# A minibinder at the surface of an Aerococcus carboxylesterase

The binder covered a chemically mixed surface on its target, a carboxylesterase from Aerococcus. One target helix presented arginines beside an aspartate and a methionine, several loops offered hydrophobic side chains and hydrogen-bond partners, and another helical stretch completed the site. The binder met this surface with its N-terminal loop, its first two helices and the loops following them.

Target sequence: MQKQESFYFTGDNEVAVLLFHAYTGTTADVRMTGRALNREGYTVYCHNLTGHGTGRVEDILAADPSDWIEDARQALAFIKSQGYDKLAVFGLSLGGSIATKLFIEEESQFIAAGSFCTPIMTTNIEETNVGKAFMAMARNVKEKEGFSGEVLEAELKDIEADLSLSLEKINRFNNSMHSQLGTITKPYFIAEAGQDELVGDNSGRLLKEAMPNAQVTLAHFEDSGHVITVGKAHQAFEQALIEFLNQVV

Starting binder, 65 residues: MGFYMNRKEFLKFLAIMFEALQNAKSDIERQDAIQVAKEYAKKNIYMEELEKFLKEVEKEFPQLF

Co-folded model of the target and the binder:
């Protein structure tokens, strides 16, 4: 666990929270979220998903959803080993898909779950701006590694092919949950961003419509971009999440 | 914000991080905000801009450090 970068903020109440970060991100995506929850007495744990936080784009591309759900199972095992029986789980973007899948698999372990800017019901992740954003990042990373000219373009062509396969796997992972969302009956928090440049401004509304039996709280942040947790609306987002969780416990 | 920020977008992000520094409830929360800014600067290749920003903030608002 400590070989991957992580944070573990111990609180003074009996509830522990698992957080998961976005695709291409790190625990930094949710560190301020975790600290805000910890201020309210919650214990919070997050570690980097497999392939993330290494500085190499190829490491991200070598991992897939089966690795990330296993990371989530290990995070659950860790927090239970610390003596916590009342648990909640949340995540940003891809991390929200992982949190939701873990919640479905281990529902009896959790009192609540949620997701932030998570494209579970988005038609096709490959048709979003996620791919373009990844390739822009990959170009910058490869240039820093010293690649240029035709060698750089050949590297990026290989990366783009691998990315296409990875996005297909993520899309299939998200789609695999569609038939299971109706089984959720517990409190579920959804945040969505009005200026979400990656997955659109209605990801949360679409997800809520797919959860007819859940106790959904939907929070919309009109002026926020995709990474809501560190964006312009982060304080309002933190407050909404705190209010949701305080009402559950 | 998305996966990638151009320089103008990154400078706007720093303004958000400055607000986070001002609203932090403790030294540990300020350190968290700085750590987040560093990770995003590293990811987007703007460490020099971050370092300049932090020096200016420390000069003008030393109580935040």
């Amino acid at each position: 666990m400590q070989k991957q970068e992580s944070f573990y903020f111990t609180g003074d109440n009996e509830v522990a929270v698992l957080l998961f970060h976005a695709y291409t991100g790190t625990t930094a995506d949710v560190r301020m979220t975790g600290r805000a929850l910890n201020r309210e007495g919650y214990t919070v744990y997050c570690h980097n998903l497999t392939g993330h936080g290494t500085g190499r784009v190829e490491d991200i591309l070598a991992a897939d959803p089966s690795d990330w759900i296993e990371d989530a199972r290990q995070a659950l095992a860790f927090i239970k080993s610390q003596g916590y029986d009342k648990l909640a789980v949340f995540g940003l973007s891809l991390g929200g898909s992982i949190a939701t899948k873990l919640f479905i698999e281990e529902e009896s372990q959790f009192i609540a779950a949620g997701s932030f800017c998570t494209p579970i019901m988005t038609t096709n992740i490959e048709e979003t701006n996620v791919g373009k954003a990844f390739m822009a990042m990959a170009r910058n990373v490869k240039e820093k590694e010293g690649f240029s000219g035709e060698v750089l373009e050949a590297e990026l062509k290989d990366i783009e092919a691998d990315l296409s396969l990875s996005l297909e796997k993520i899309n299939r992972f998200n789609n695999s949950m569609h038939s299971q969302l109706g089984t959720i009956t517990k409190p579920y928090f959804i945040a969505e961003a009005g200026q979400d440049e990656l997955v659109g401004d209605n990801s949360g509304r679409l997800l809520k419509e797919a959860m007819p039996n859940a106790q959904v709280t939907l929070a919309h942040f009109e002026d926020s971009g995709h990474v809501i947790t560190v964006g312009k609306a982060h304080q309002a987002f933190e407050q909404a999440l705190i209010e949701f969780l305080n009402q559950v416990v | 914000m998305g996966f990638y920020m151009n320089r103008k977008e990154f400078l706007k992000f720093l303004a958000i991080m400055f607000e986070a520094l001002q609203n932090a409830k403790s030294d540990i929360e300020r350190q968290d905000a700085i750590q987040v800014a560093k990770e995003y600067a590293k990811k987007n290749i703007y460490m020099e801009e971050l370092e300049k920003f932090l020096k200016e903030v420390e000069k003008e608002f030393p109580q935040l450090f």

Structures and effects on binding were all computed with a model, not measured. Each design was made from the best one so far, the incumbent, and compared with it. Mutations were carried forward only when a design replaced the incumbent.

## Helix 1 and the target's Val230 loop

Predicted binding to the target, given I16V, stayed about level. The binder's Ile16, in helix 1, rested against Gly231 and Lys232 of the target, and valine reached both despite being one carbon smaller. The binder's Met17 lost contact with target Val230, apparently at little cost. The starting design remained the incumbent.

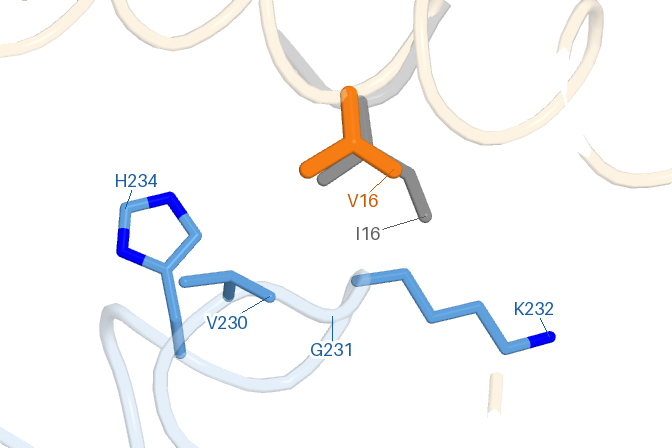
I16V beside target Val230, Gly231, Lys232 and His234, with the old side chain gray, the new one orange and target residues blue. Only one of the repeated predictions is pictured each time, with dashes for its possible hydrogen bonds; only those that persist from model to model count as bonds in the text.

Next F13L was examined, and modelled binding was greatly diminished by it. Leucine still touched target Val230 from helix 1, as Phe13 had. Elsewhere, the binder's Phe3 lost target Tyr23, Val130 and Ala133, while its neighbours Met1 and Tyr4 picked up Val130 and Ala133, respectively. The ring at position 13 may therefore have helped seat the N-terminal loop.

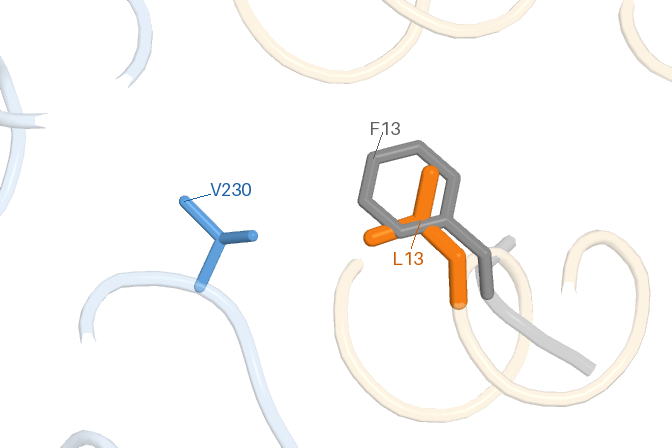
F13L next to target Val230.

## Helix 2 and the target's charged helix

When D32A was applied to the binder, computed binding went down sharply. Asp32, in helix 2, had formed salt bridges with the target's Arg31 and Arg35. Alanine has no charge to offer either arginine, which probably explained the loss, although the variant could not be placed reliably on the target.

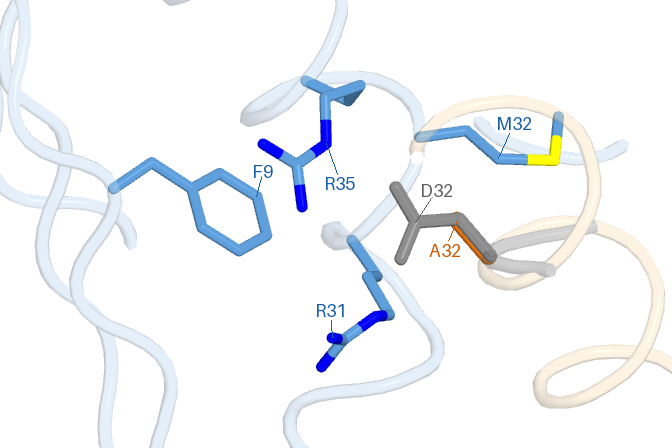
D32A laid onto the incumbent's pose, with target Phe9, Arg31, Met32 and Arg35.

The Y40H change was predicted to hurt binding badly. Further along helix 2, Tyr40 had hydrogen-bonded to target Asp29 while leaning on target Val230. Histidine is also aromatic and polar, but may have been too short to do both jobs. No dependable bound arrangement emerged to confirm this.

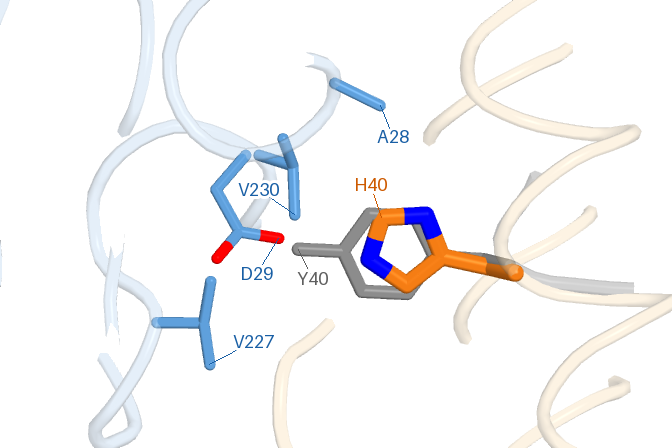
Y40H among target Ala28, Asp29, Val227 and Val230.

With E19L/Y40R in place, the target was engaged far worse than by the incumbent in the prediction, and the binder's position was uncertain. Its Glu19, in helix 1, had made no steady target contact, so suspicion fell on the loss of Tyr40, even though arginine could in principle pair with target Asp29. The two mutations were not separated.

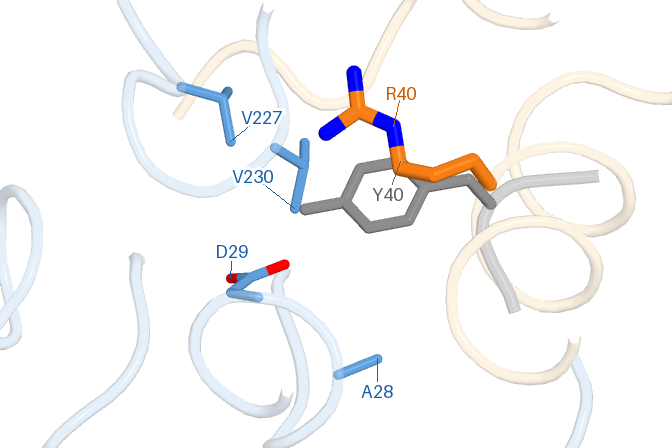
Y40R among target Ala28, Asp29, Val227 and Val230.

The E29D variant probably bound the target worse, according to the model. Glu29, in the binder's helix 2, had lain against target Arg35 and formed a salt bridge with target Arg39. The shorter aspartate bridged to both arginines but gave up that packing, and binder Asn23 stopped packing against target Gln235. Extra charge pairing did not seem to compensate.

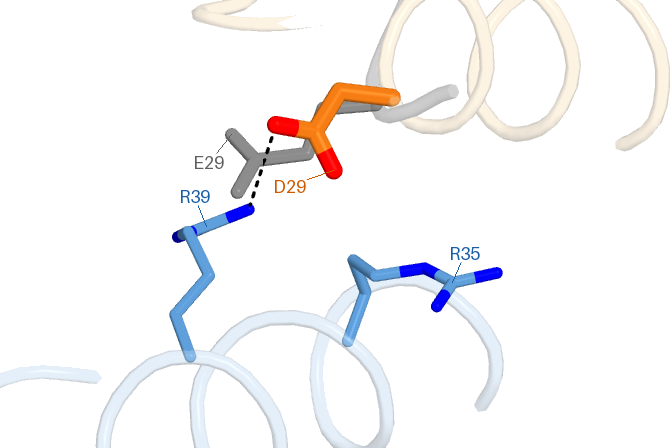
E29D facing target Arg35 and Arg39.

## Helix 1 and the N-terminal loop

Expected binding, given F13M, dropped steeply. Methionine only grazed target Val230, and the binder's Met17, Asn23 and Lys25 lost their packing against target Val230, Gln235 and Arg39, respectively. Taken with the leucine result, this suggested that position 13 needed the broad, rigid shape of phenylalanine as well as its hydrophobicity.

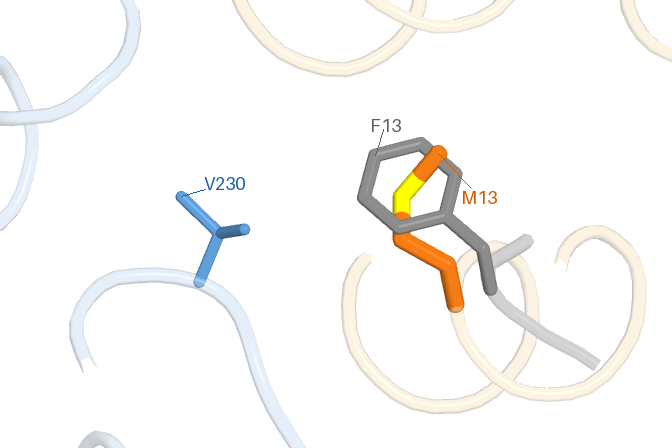
F13M next to target Val230.

Then F3I was examined, and predicted binding was enhanced by it. In the binder's N-terminal loop, Phe3 had touched target Tyr23, Thr24, Val130, Ala133 and Leu198. Isoleucine gave up Tyr23, kept the others and reached target Met137, while binder Met1 gained contact with target Val230. A branched aliphatic side chain seemed to fit this largely hydrophobic patch better. This design became the incumbent.

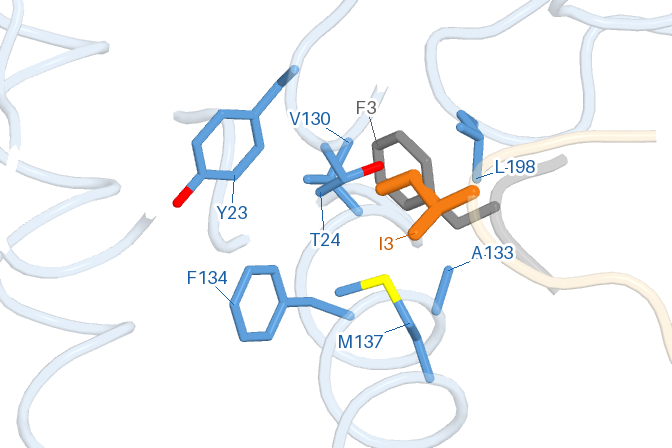
F3I surrounded by target Tyr23, Thr24, Val130, Ala133, Met137 and Leu198.

When N23L was applied to the new incumbent, modelled binding went down. Asn23, in helix 1, had hydrogen-bonded to target Gln235; leucine kept the contact but could not make the bond. The binder's Met1 also traded target Glu197, Val227 and Val230 for a backbone hydrogen bond with target Tyr23. Either change could have contributed.

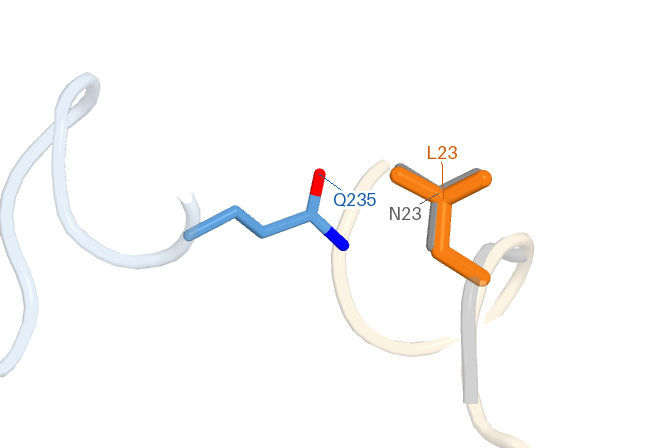
N23L beside target Gln235.

The M1G change helped computed binding. The binder's first residue had lain against target Val227 and Val230 and hydrogen-bonded through its backbone to target Glu197, whereas glycine merely brushed Glu197. The contacts did not explain the gain. The incumbent now carried M1G/F3I.

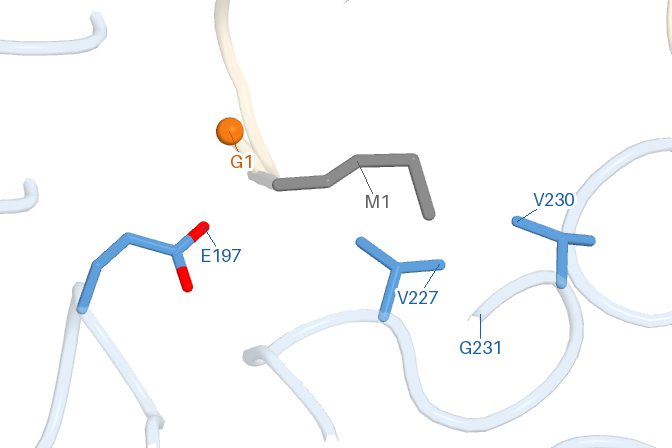
M1G near target Glu197, Val227, Val230 and Gly231.

With G2F in place, the target was predicted to be engaged much worse than by the incumbent. Phenylalanine kept the backbone hydrogen bond from binder Gly2 to target Glu197 and added contacts with target Ala22, Leu198, His226 and Val227. Those additions did not account for a loss; perhaps the ring crowded the site, or the loop needed glycine's flexibility.

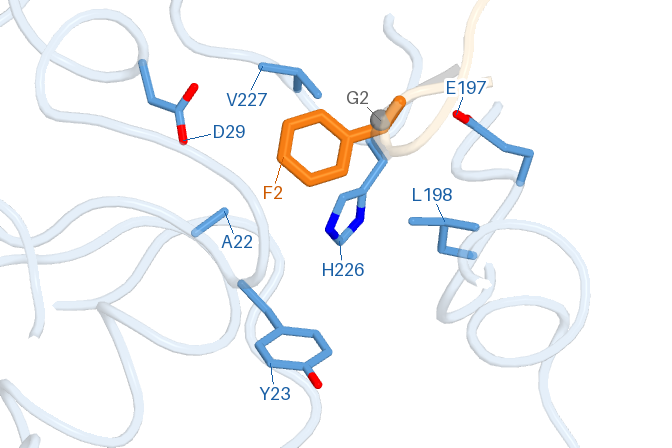
G2F among target Ala22, Glu197, Leu198, His226 and Val227.

## The helical face and its connecting loop

The D32Y/V36Y variant was expected to bind the target far worse. In helix 2, Asp32 had paired with target Arg31 and Arg35, and Val36 had sat against Arg31. The tyrosines removed a negative charge and added considerable bulk, and no trustworthy placement was found. The result agreed with D32A, but neither mutation could be blamed alone.

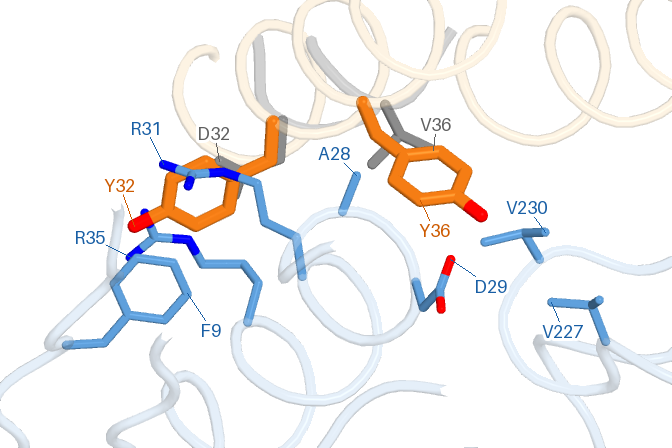
D32Y/V36Y laid onto the incumbent's pose, with target Ala28, Asp29, Arg31, Arg35 and Val230.

Predicted binding, given I16T/E39M, fell a long way. In helix 1, Thr16 kept target Gly231 but lost Lys232, while in helix 2, Met39 touched target Ala28 just as Glu39 had. Since the similarly sized valine had been tolerated at position 16, threonine's polarity was a plausible cause, although this design could not isolate it.

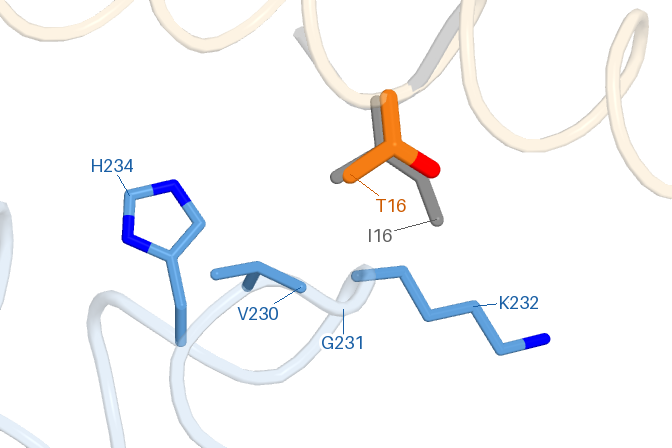
I16T beside target Val230, Gly231, Lys232 and His234.

K43Q was examined next, and computed binding was strongly diminished by it. Lys43, late in the binder's helix 2, had lain along target Thr24 and hydrogen-bonded to its side chain and backbone. Glutamine bonded to target Thr26 instead. Binder Ile3 gained a backbone bond to Thr24 but lost target Val130 and Met137, and binder Tyr4 lost target Asn140. Lysine's long reach may have kept that loop in register.

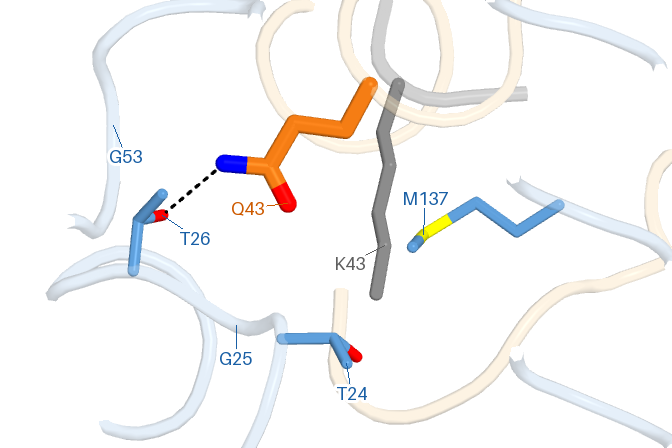
K43Q near target Thr24, Gly25, Thr26 and Met137.

When K25Y was applied, modelled binding stayed roughly flat. Lys25, in the loop between helices 1 and 2, had touched target Arg39 despite their like charges. Tyrosine kept the contact without the repulsion, and binder Glu29 gained packing against Arg39. The repulsion had perhaps cost little, and the incumbent kept its lysine.

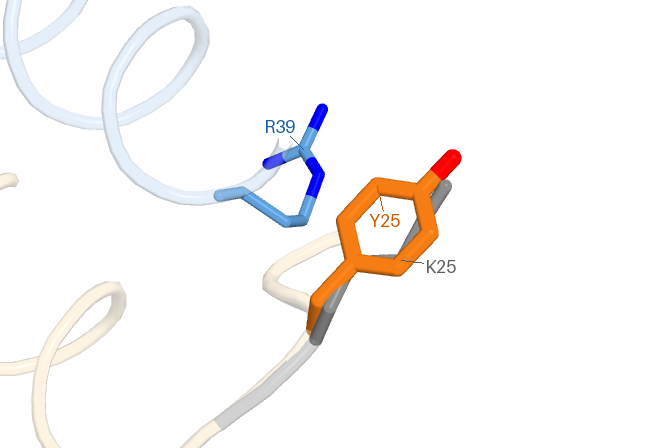
K25Y beside target Arg39.

The L21I/A33V change was predicted to help binding. In helix 2, Ala33 had scarcely reached target Met32, whereas the larger valine settled against it. Position 21, in helix 1, had no steady target contact before or after, and binder Asn23 lost its packing against target Gln235. A closer hydrophobic fit at Met32 was a plausible explanation, but an effect of Ile21 within the binder could not be excluded. Both mutations joined the incumbent.

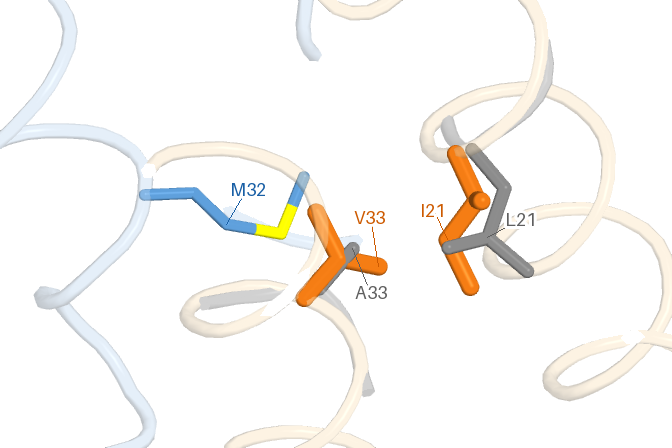
L21I/A33V shown with target Met32.

With V36W in place, the modelled binder engaged the target far worse than the incumbent did. Val36 had fitted against target Arg31 and Met32 from the middle of helix 2, and with tryptophan the binding geometry became uncertain. There was probably too little room for a large ring, a reading that also fitted the earlier design containing V36Y.

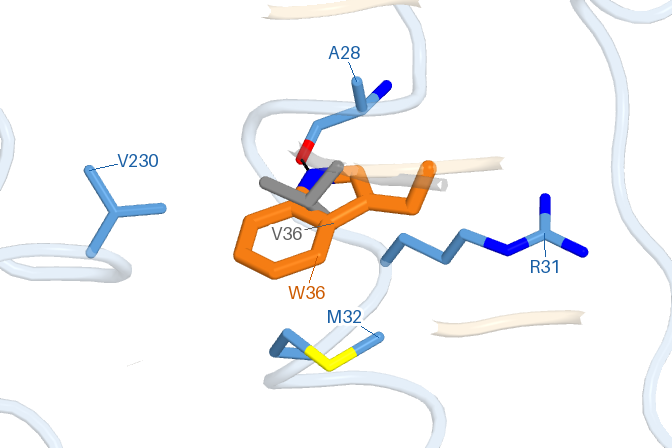
V36W among target Ala28, Arg31, Met32 and Val230.

The E39R variant probably bound the target about equally, by the prediction. In helix 2, Glu39 had touched target Ala28 and lain near the like-charged target Glu5. Arginine kept Ala28, formed a salt bridge with Glu5 and hydrogen-bonded to the backbone of target Gly53. These contacts brought no clear gain, possibly because water competes well for such polar groups, and the incumbent stood.

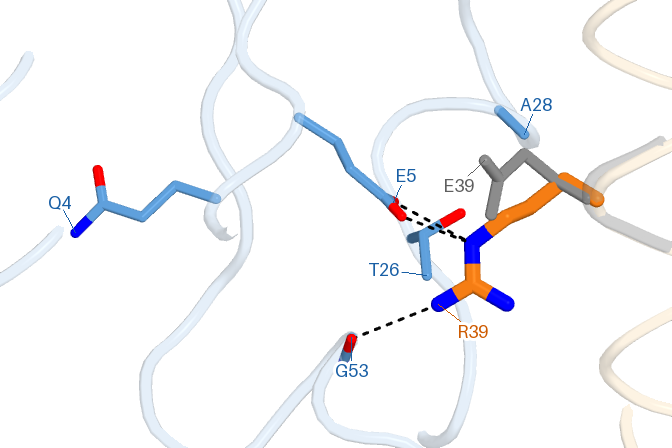
E39R near target Glu5, Ala28 and Gly53.

## The interface as a whole

The best design overall carried M1G/F3I/L21I/A33V. It was predicted to bind far better than the starting design, with a confidently modelled interface.

Its sequence: GGIYMNRKEFLKFLAIMFEAIQNAKSDIERQDVIQVAKEYAKKNIYMEELEKFLKEVEKEFPQLF

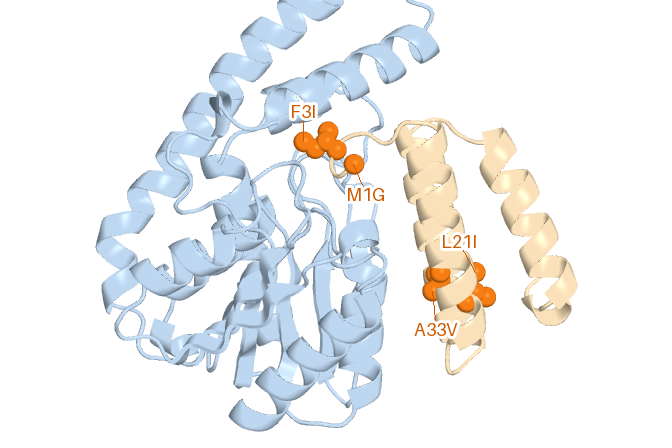
The whole final complex, with the target pale blue, the binder pale orange and the side chains that differ from the start as orange spheres.

The predictions favored a binder anchored by polar side chains on helix 2: a negative Asp32 for the target's Arg31 and Arg35, Tyr40 for its Asp29 and Val230, and a long Lys43 for its Thr24. They also preferred glutamate over aspartate at binder position 29, and asparagine over leucine at 23.

At the binder's hydrophobic positions, the predictions favored particular shapes: isoleucine at 3, phenylalanine at 13, isoleucine or valine at 16, and a compact valine at 36. Valine at 33, against target Met32, was favored in company with isoleucine at 21, and glycine was the better residue tried at both 1 and 2.

The predictions argued against large rings at binder positions 2 and 36, non-aromatic replacements at 13, and giving up the polar anchors. Positions 25 and 39 each tolerated a very different side chain, but relieving a like-charge pairing there brought no predicted improvement in binding.